Interviewer: The target is the LexA repressor DNA-binding domain-containing protein from Peptoclostridium litorale.

Target sequence: MADDVKEYEITSLESQMLEYIRECQQVYCCSPTQREIGCRVDRCVSIVNRHLKKLENAGILKLRGVRRIEVVSASGDRKIRND

Starting nanobody, numbered sequentially: QVQLQESGGGLVQAGGSLRLSCKASGISLDLHEVTWYRQAPGKERELVALITSEKNRATVDSVKGRFTISRDNVQNTVYLEMNNLKPEDTAVYYCNAQLQGTPTAYWGQGTQVTVSS

The two are predicted to dock like this:
């Protein structure tokens, strides 16, 4: 039994999405909504959702609800809890 | 004081190999997603590869099968192994570390990779 973590091939659209998510986290201190991502990459919400799910299935991000999209796994090391 | 230091760049002939390192001080990379970017002269910076804290990896199509990202949490270092290098891979390569669930991110100063034909 091999414990293979497959390397995920990022499409151009997915790269743009990931970069925008990271930009929002760094600039606005929150993740964008799927609709906001769609506006940035000029795609409808259903297409954005499909690609976000693919990235989640590959372990690249986690979809945790509105405005909470994590590009890395959630660890237990949180210094500050916010409401 | 947080620092990310890239190293391992240089001049190499097409078809050659290099291994870039991104070594951190002041933070522990094991809680960070680490991403390699590159920027060629006159071009926009582009994402090349990333590795999550759980060691899930992703690469862009243009480097699939040639570049491999890995992490060594004991040495607090992330690597980008670059094989079968092509002249179009010529760029300054930057590492970026983002702490999970926060806006906190750090950039290295970059390391030059030049691939001659």
């Amino acid at each position: 039994m091999a414990d293979d973590v497959k390397e995920y091939e990022i499409t151009s659209l997915e790269s743009q999405m990931l970069e925008y998510i990271r930009e929002c986290q760094q600039v606005y201190c929150c993740s964008p909504t799927q609709r906001e991502i769609g506006c940035r990459v000029d795609r409808c919400v259903s297409i954005v959702n499909r690609h976000l799910k693919k990235l989640e299935n590959a372990g690249i991000l986690k979809l945790r609800g509105v405005r909470r999209i994590e590009v890395v796994s959630a660890s237990g090391d949180r210094k500050i809890r916010n409401d | 004081q947080v620092q990310l230091q890239e190293s391992g760049g240089g001049l190499v002939q097409a078809g050659g190999s290099l291994r870039l390192s991104c070594k951190a001080s002041g933070i522990s990379l094991d809680l960070h997603e680490v991403t390699w970017y590159r920027q060629a002269p006159g071009k926009e910076r582009e994402l090349v590869a990333l590795i999550t804290s759980e060691k899930n990896r992703a690469t862009v199509d243009s480097v699939k099968g040639r570049f491999t990202i890995s992490r060594d949490n004991v040495q607090n270092t992330v690597y980008l192994e670059m094989n079968n290098l092509k002249p179009e891979d010529t760029a300054v390569y930057y590492c970026n570390a983002q702490l999970q669930g926060t806006p906190t991110a750090y950039w290295g100063q970059g390391t030059q990779v030049t691939v001659s034909s």

Designer: Every structure and change in binding here is predicted, not measured.

Interviewer: The first design combines L31R, E54D and N96G. Leu31 has no steady contact, while Glu54 and Asn96 graze the target's Lys62 and Gln26, respectively. What's the predicted effect on binding?

Designer: Neutral, so the start remains the working design. Asp54 brushes the target's Val72 and Ala74, and Arg31 and Gly96 make no lasting contact.

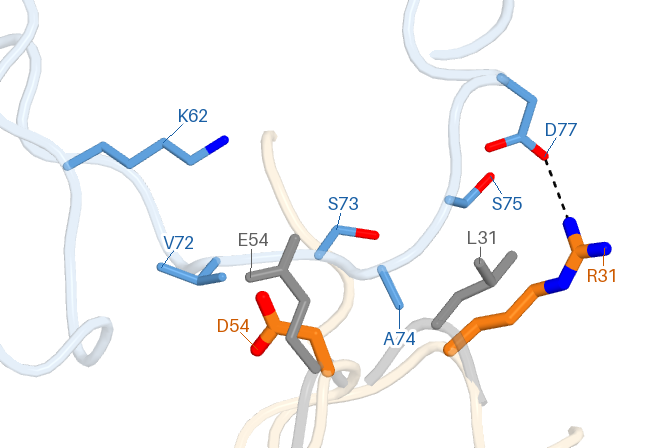
E54D and L31R near the target's Lys62, Val72 and Ala74, with old side chains gray, new ones orange and target residues blue. Here and below, any dashes link polar atoms that lie close in one sampled model; the text follows the consensus of the predictions, so the two can differ.

Interviewer: Our CDR2 residue Ala58 rests against the target's Tyr8, Ile10 and Ile60. Would dropping A58Y mean missing a better binder?

Designer: No, predicted binding declines sharply. No reliable pose emerges, probably because the ring cannot fit where a methyl group sits.

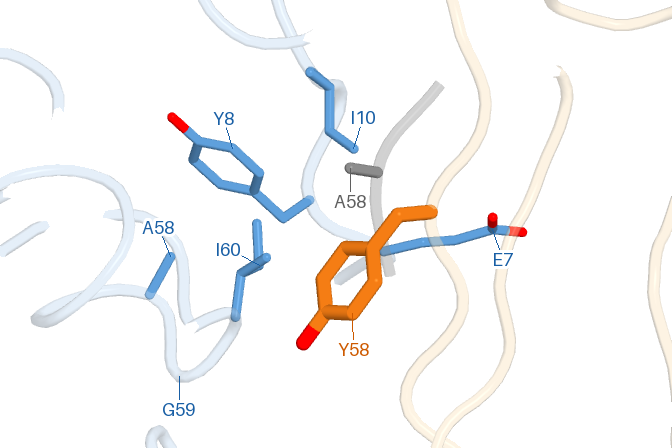
A58Y with the target's Tyr8, Ile10 and Ile60.

Interviewer: Lys55 in CDR2 only skims the target's Val5. Does K55G enhance predicted affinity?

Designer: No, it's comparable. Glycine makes no steady contact, and the lysine apparently contributes little.

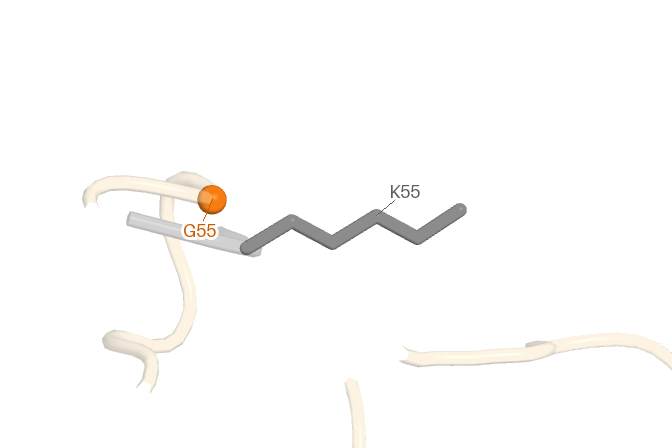
K55G, with no target residue close enough to draw.

Interviewer: Next come E54T, Q100N and P103S. Glu54 grazes the target's Lys62; in CDR3, Gln100 has no stable partner and Pro103 leans on the target's Cys29. Are they likely to strengthen binding?

Designer: Yes, greatly, by prediction, and this becomes the working design. Thr54 meets the target's Ala74, Asn100 meets its Ser73, and Ser103 hydrogen-bonds to its Gln25 backbone while keeping Cys29. Our Ser53 also bonds to the target's Val72 backbone, and our Gln98 settles against Gln26 and Val71. The fit seems closer, but no single mutation can take the credit.

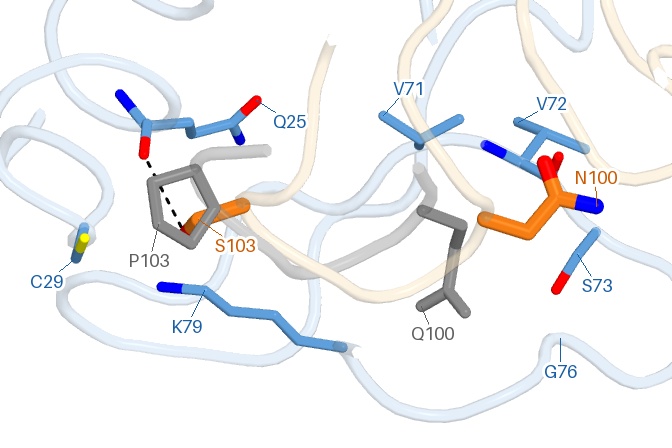
P103S and Q100N with the target's Gln25, Cys29 and Ser73.

Interviewer: Our Ala58 now sits against the target's Ile10 and Ile60. What's the predicted effect of A58M?

Designer: Strongly negative, with no dependable pose. Methionine is hydrophobic and flexible, yet seemingly still too large.

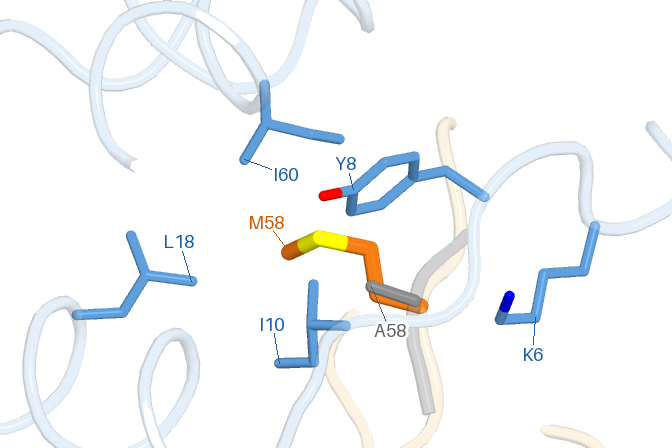
A58M with the target's Ile10 and Ile60.

Interviewer: Take L50F, A58L and S103D together. Leu50 touches the target's Ile60, Ala58 its Ile10 and Ile60, and Ser103 its Gln25 and Cys29. Would I lose a better binder by skipping them?

Designer: No, expected binding falls steeply, and the pose is uncertain. Crowding at 58 would fit the earlier results, though the other mutations may contribute.

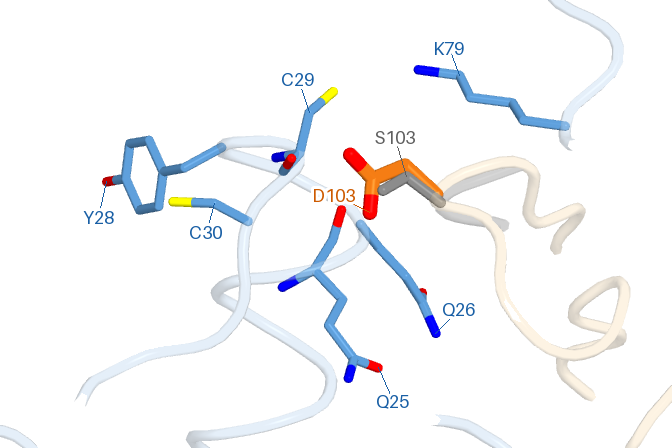
S103D, laid onto the earlier design's pose, near the target's Gln25 and Cys29.

Interviewer: Leu99 in CDR3 lies against the target's Ile80. Does L99D improve modelled affinity over the working design?

Designer: No, it's similar, so we keep leucine. Aspartate only brushes the target's Val71, Ser73 and Ser75. Our CDR3 loses some contact with Gln26 and Ser73, but our Leu31, Leu47 and Thr52 gain contacts, which may compensate.

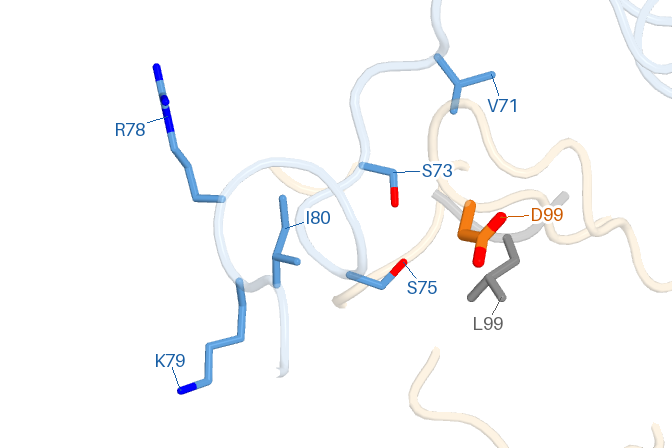
L99D with the target's Val71, Ser73, Ser75 and Ile80.

Interviewer: In the working design, our Asn96 hydrogen-bonds to the target's Gln26. Is N96M likely to strengthen binding?

Designer: No, it's predicted to weaken it. Methionine just grazes the target's Arg22 and Gln26, and our Gln98 loses its hold on Gln26 and Val71. Glycine was tolerated in the first design, before Asn96 had that bond, so the cost may lie in disturbing the surrounding polar network.

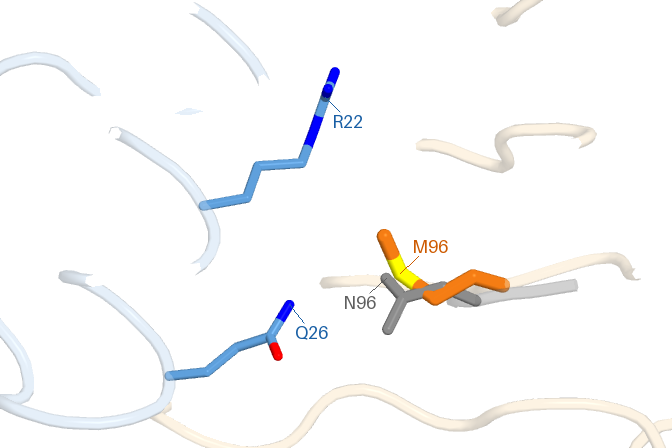
N96M with the target's Arg22 and Gln26.

Interviewer: Our Lys55 skims the target's Val5 and Lys6. How does K55I affect computed binding?

Designer: It's neutral. Like glycine, isoleucine finds no lasting partner, so this side chain seems peripheral.

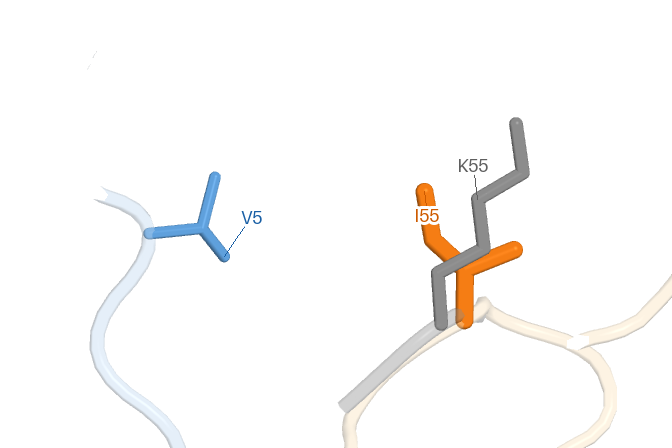
K55I near the target's Val5.

Interviewer: Leu31 in CDR1 has no consistent contact. If I leave out L31F, do I miss a better binder?

Designer: No, it's expected to bind about the same. The ring doesn't engage the target either.

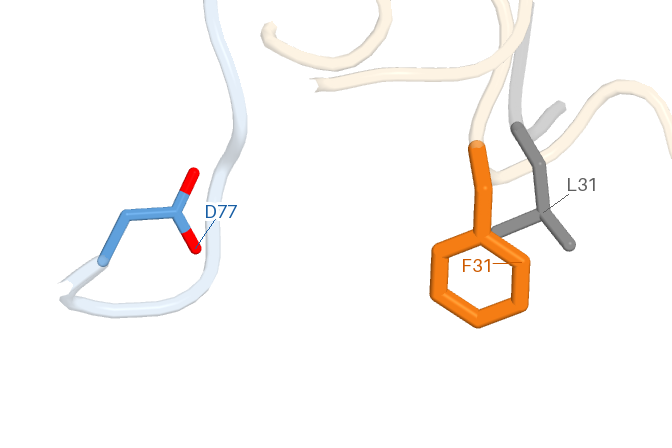
L31F near the target's Asp77.

Interviewer: Our Ser103 bonds to the target's Gln25 backbone and touches its Cys29. Does S103Y enhance predicted affinity?

Designer: Yes, and it becomes the working design. Tyrosine lies against the target's Gln25, Cys29 and Cys30 and hydrogen-bonds to Ser31. A broad ring with a polar tip probably more than repays the lost serine bond.

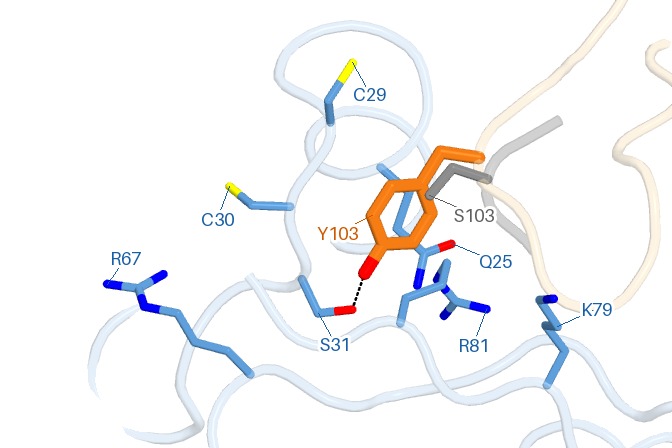
S103Y with the target's Gln25, Cys29, Cys30 and Ser31.

Interviewer: Our Thr54 rests on the target's Val72 and Ala74. Is T54I likely to strengthen binding?

Designer: Yes, the prediction improves, and we carry it forward. Isoleucine keeps those contacts and adds the target's Ser73. It is branched like threonine, but longer and nonpolar, which plausibly suits this largely hydrophobic patch.

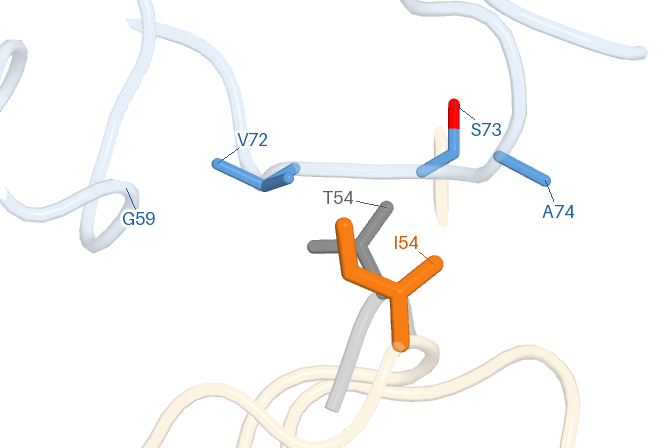
T54I with the target's Val72, Ser73 and Ala74.

Interviewer: Our Gln98 hydrogen-bonds to the target's Gln25 and Gln26 and touches its Val71. What's the predicted effect of Q98Y?

Designer: Strongly negative. Tyrosine keeps the Gln25 bond and reaches the target's Arg22, but loses the Gln26 bond. The pose shifts, taking our Leu47 off the target's Glu19 and our Ile54 off Ser73. Despite some new contacts, the ring seems to displace a better arrangement.

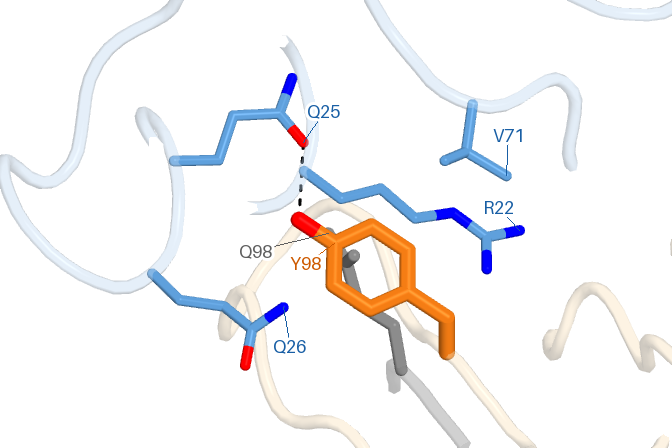
Q98Y with the target's Arg22, Gln25, Gln26 and Val71.

Interviewer: Now E33I and A58V join Q98Y. Glu33 in CDR1 forms a salt bridge with the target's Arg22 and touches Val71, Ala58 meets its Ile10 and Ile60, and Gln98 bonds to its Gln25 and Gln26. Would discarding this combination cost a better binder?

Designer: No, predicted binding drops sharply. The pose shifts, and both the salt bridge and the Gln26 bond disappear, although Ile33 touches the target's Val71, Val72 and Ser73. Val58 keeps alanine's partners, but its own effect can't be separated.

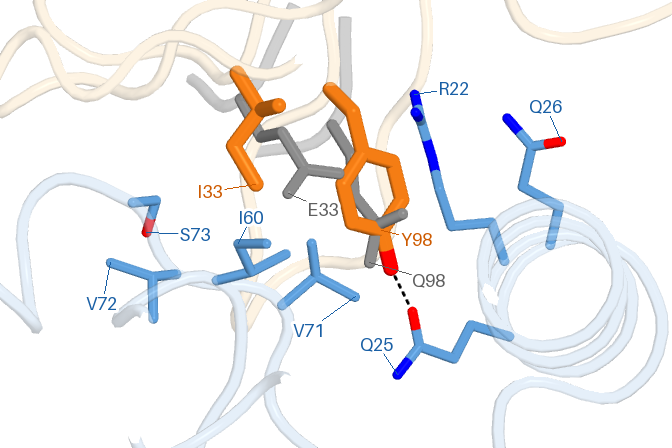
Q98Y and E33I with the target's Arg22, Gln25, Gln26 and Val71.

Interviewer: Ser28 in CDR1 has no steady target contact. Does S28T raise expected affinity?

Designer: No, it's comparable, so serine stays. Threonine doesn't engage either, and our Ile54 slips off the target's Ser73 without evident cost.

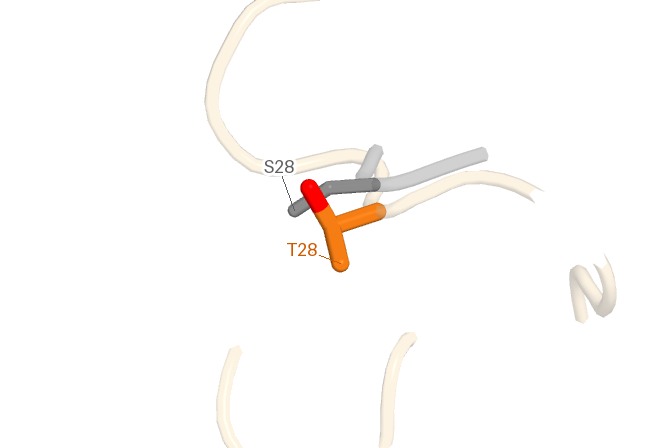
S28T, with no target residue near enough to show.

Interviewer: Is E33I alone, replacing our glutamate that pairs with the target's Arg22 and touches Val71, likely to strengthen binding?

Designer: No, it's predicted to weaken it greatly. Isoleucine merely grazes the target's Arg22 and Ile60, and our Ser53 and Ile54 lose Val72. Our Thr35 gains a hydrogen bond to Arg22, apparently a poor substitute for an opposite charge.

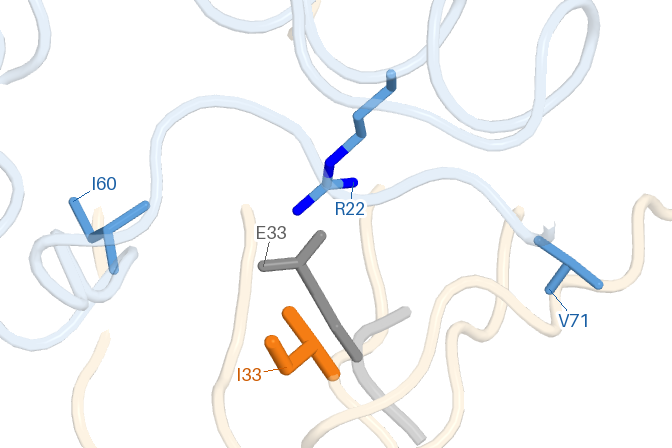
E33I with the target's Arg22, Ile60 and Val71.

Interviewer: Consider E33I with N100L and G101D. Glu33 pairs with the target's Arg22, Asn100 rests on its Val71 and Ser73, and Gly101 skims its Val71 and Arg78. What's the computed effect?

Designer: Strongly negative. Ile33 only brushes Arg22, and neither Leu100 nor Asp101 holds a contact. Our Thr35 and Tyr37 bond to Arg22 without rescuing the design. E33I alone could explain the decline, so the others remain hard to judge.

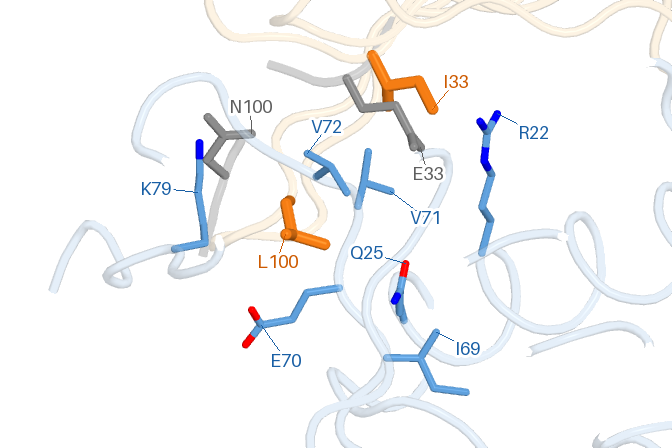
N100L and E33I with the target's Arg22 and Val71.

Interviewer: Our Ile54 covers the target's Val72, Ser73 and Ala74. Would dropping I54F mean missing a better binder?

Designer: No, predicted binding declines. Phenylalanine keeps Ser73 and Ala74 but loses Val72, suggesting that shape matters here as well as hydrophobicity.

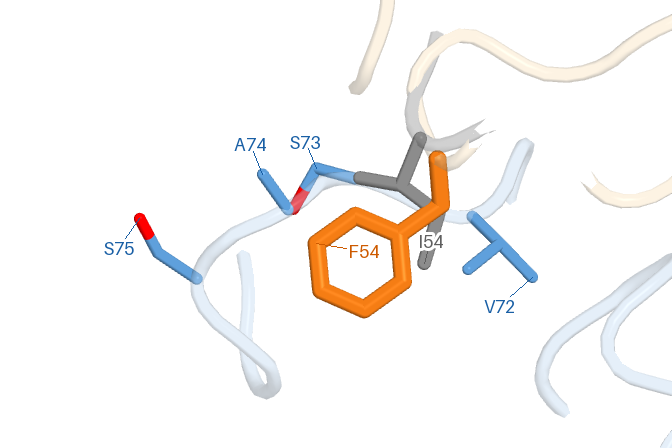
I54F with the target's Val72, Ser73 and Ala74.

Interviewer: Which design is best overall?

Designer: The one carrying E54I, Q100N and P103Y relative to the start. It is predicted to bind far better, and its modelled interface is confident.

Final sequence: QVQLQESGGGLVQAGGSLRLSCKASGISLDLHEVTWYRQAPGKERELVALITSIKNRATVDSVKGRFTISRDNVQNTVYLEMNNLKPEDTAVYYCNAQLNGTYTAYWGQGTQVTVSS

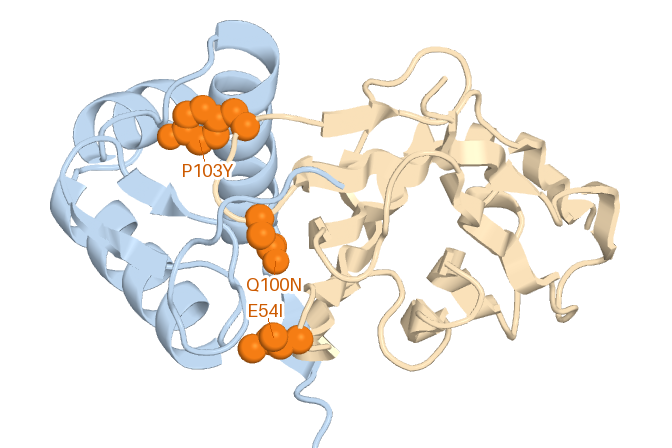
The final complex, with the target pale blue, the binder pale orange and side chains that differ from the start as orange spheres.

Interviewer: What does this target want from a binder?

Designer: The predictions favor an acidic residue at binder position 33, facing the target's Arg22, and polar amides at 96 and 98, facing Gln26 and Gln25. They favor alanine at 58, against the target's Ile10 and Ile60. Its neighbors Arg57 and Thr59 pair backbones with the target's Tyr8 strand, which probably leaves little room. Our Leu47, Leu50 and Lys64 also contact the target's Glu19, Ile60 and Glu9, respectively, though none is tested alone.

The clearest individual gains come from a branched hydrophobic residue at 54, over the target's Val72 to Ala74, and tyrosine at 103, reaching its Cys29 to Ser31. Asn100 adds contact but is never isolated. The predictions argue against bulk at 58, losing the charge at 33, methionine at 96, and the rings tried at 54 and 98. The mutations at binder positions 28, 31, 55 and 99 make little difference.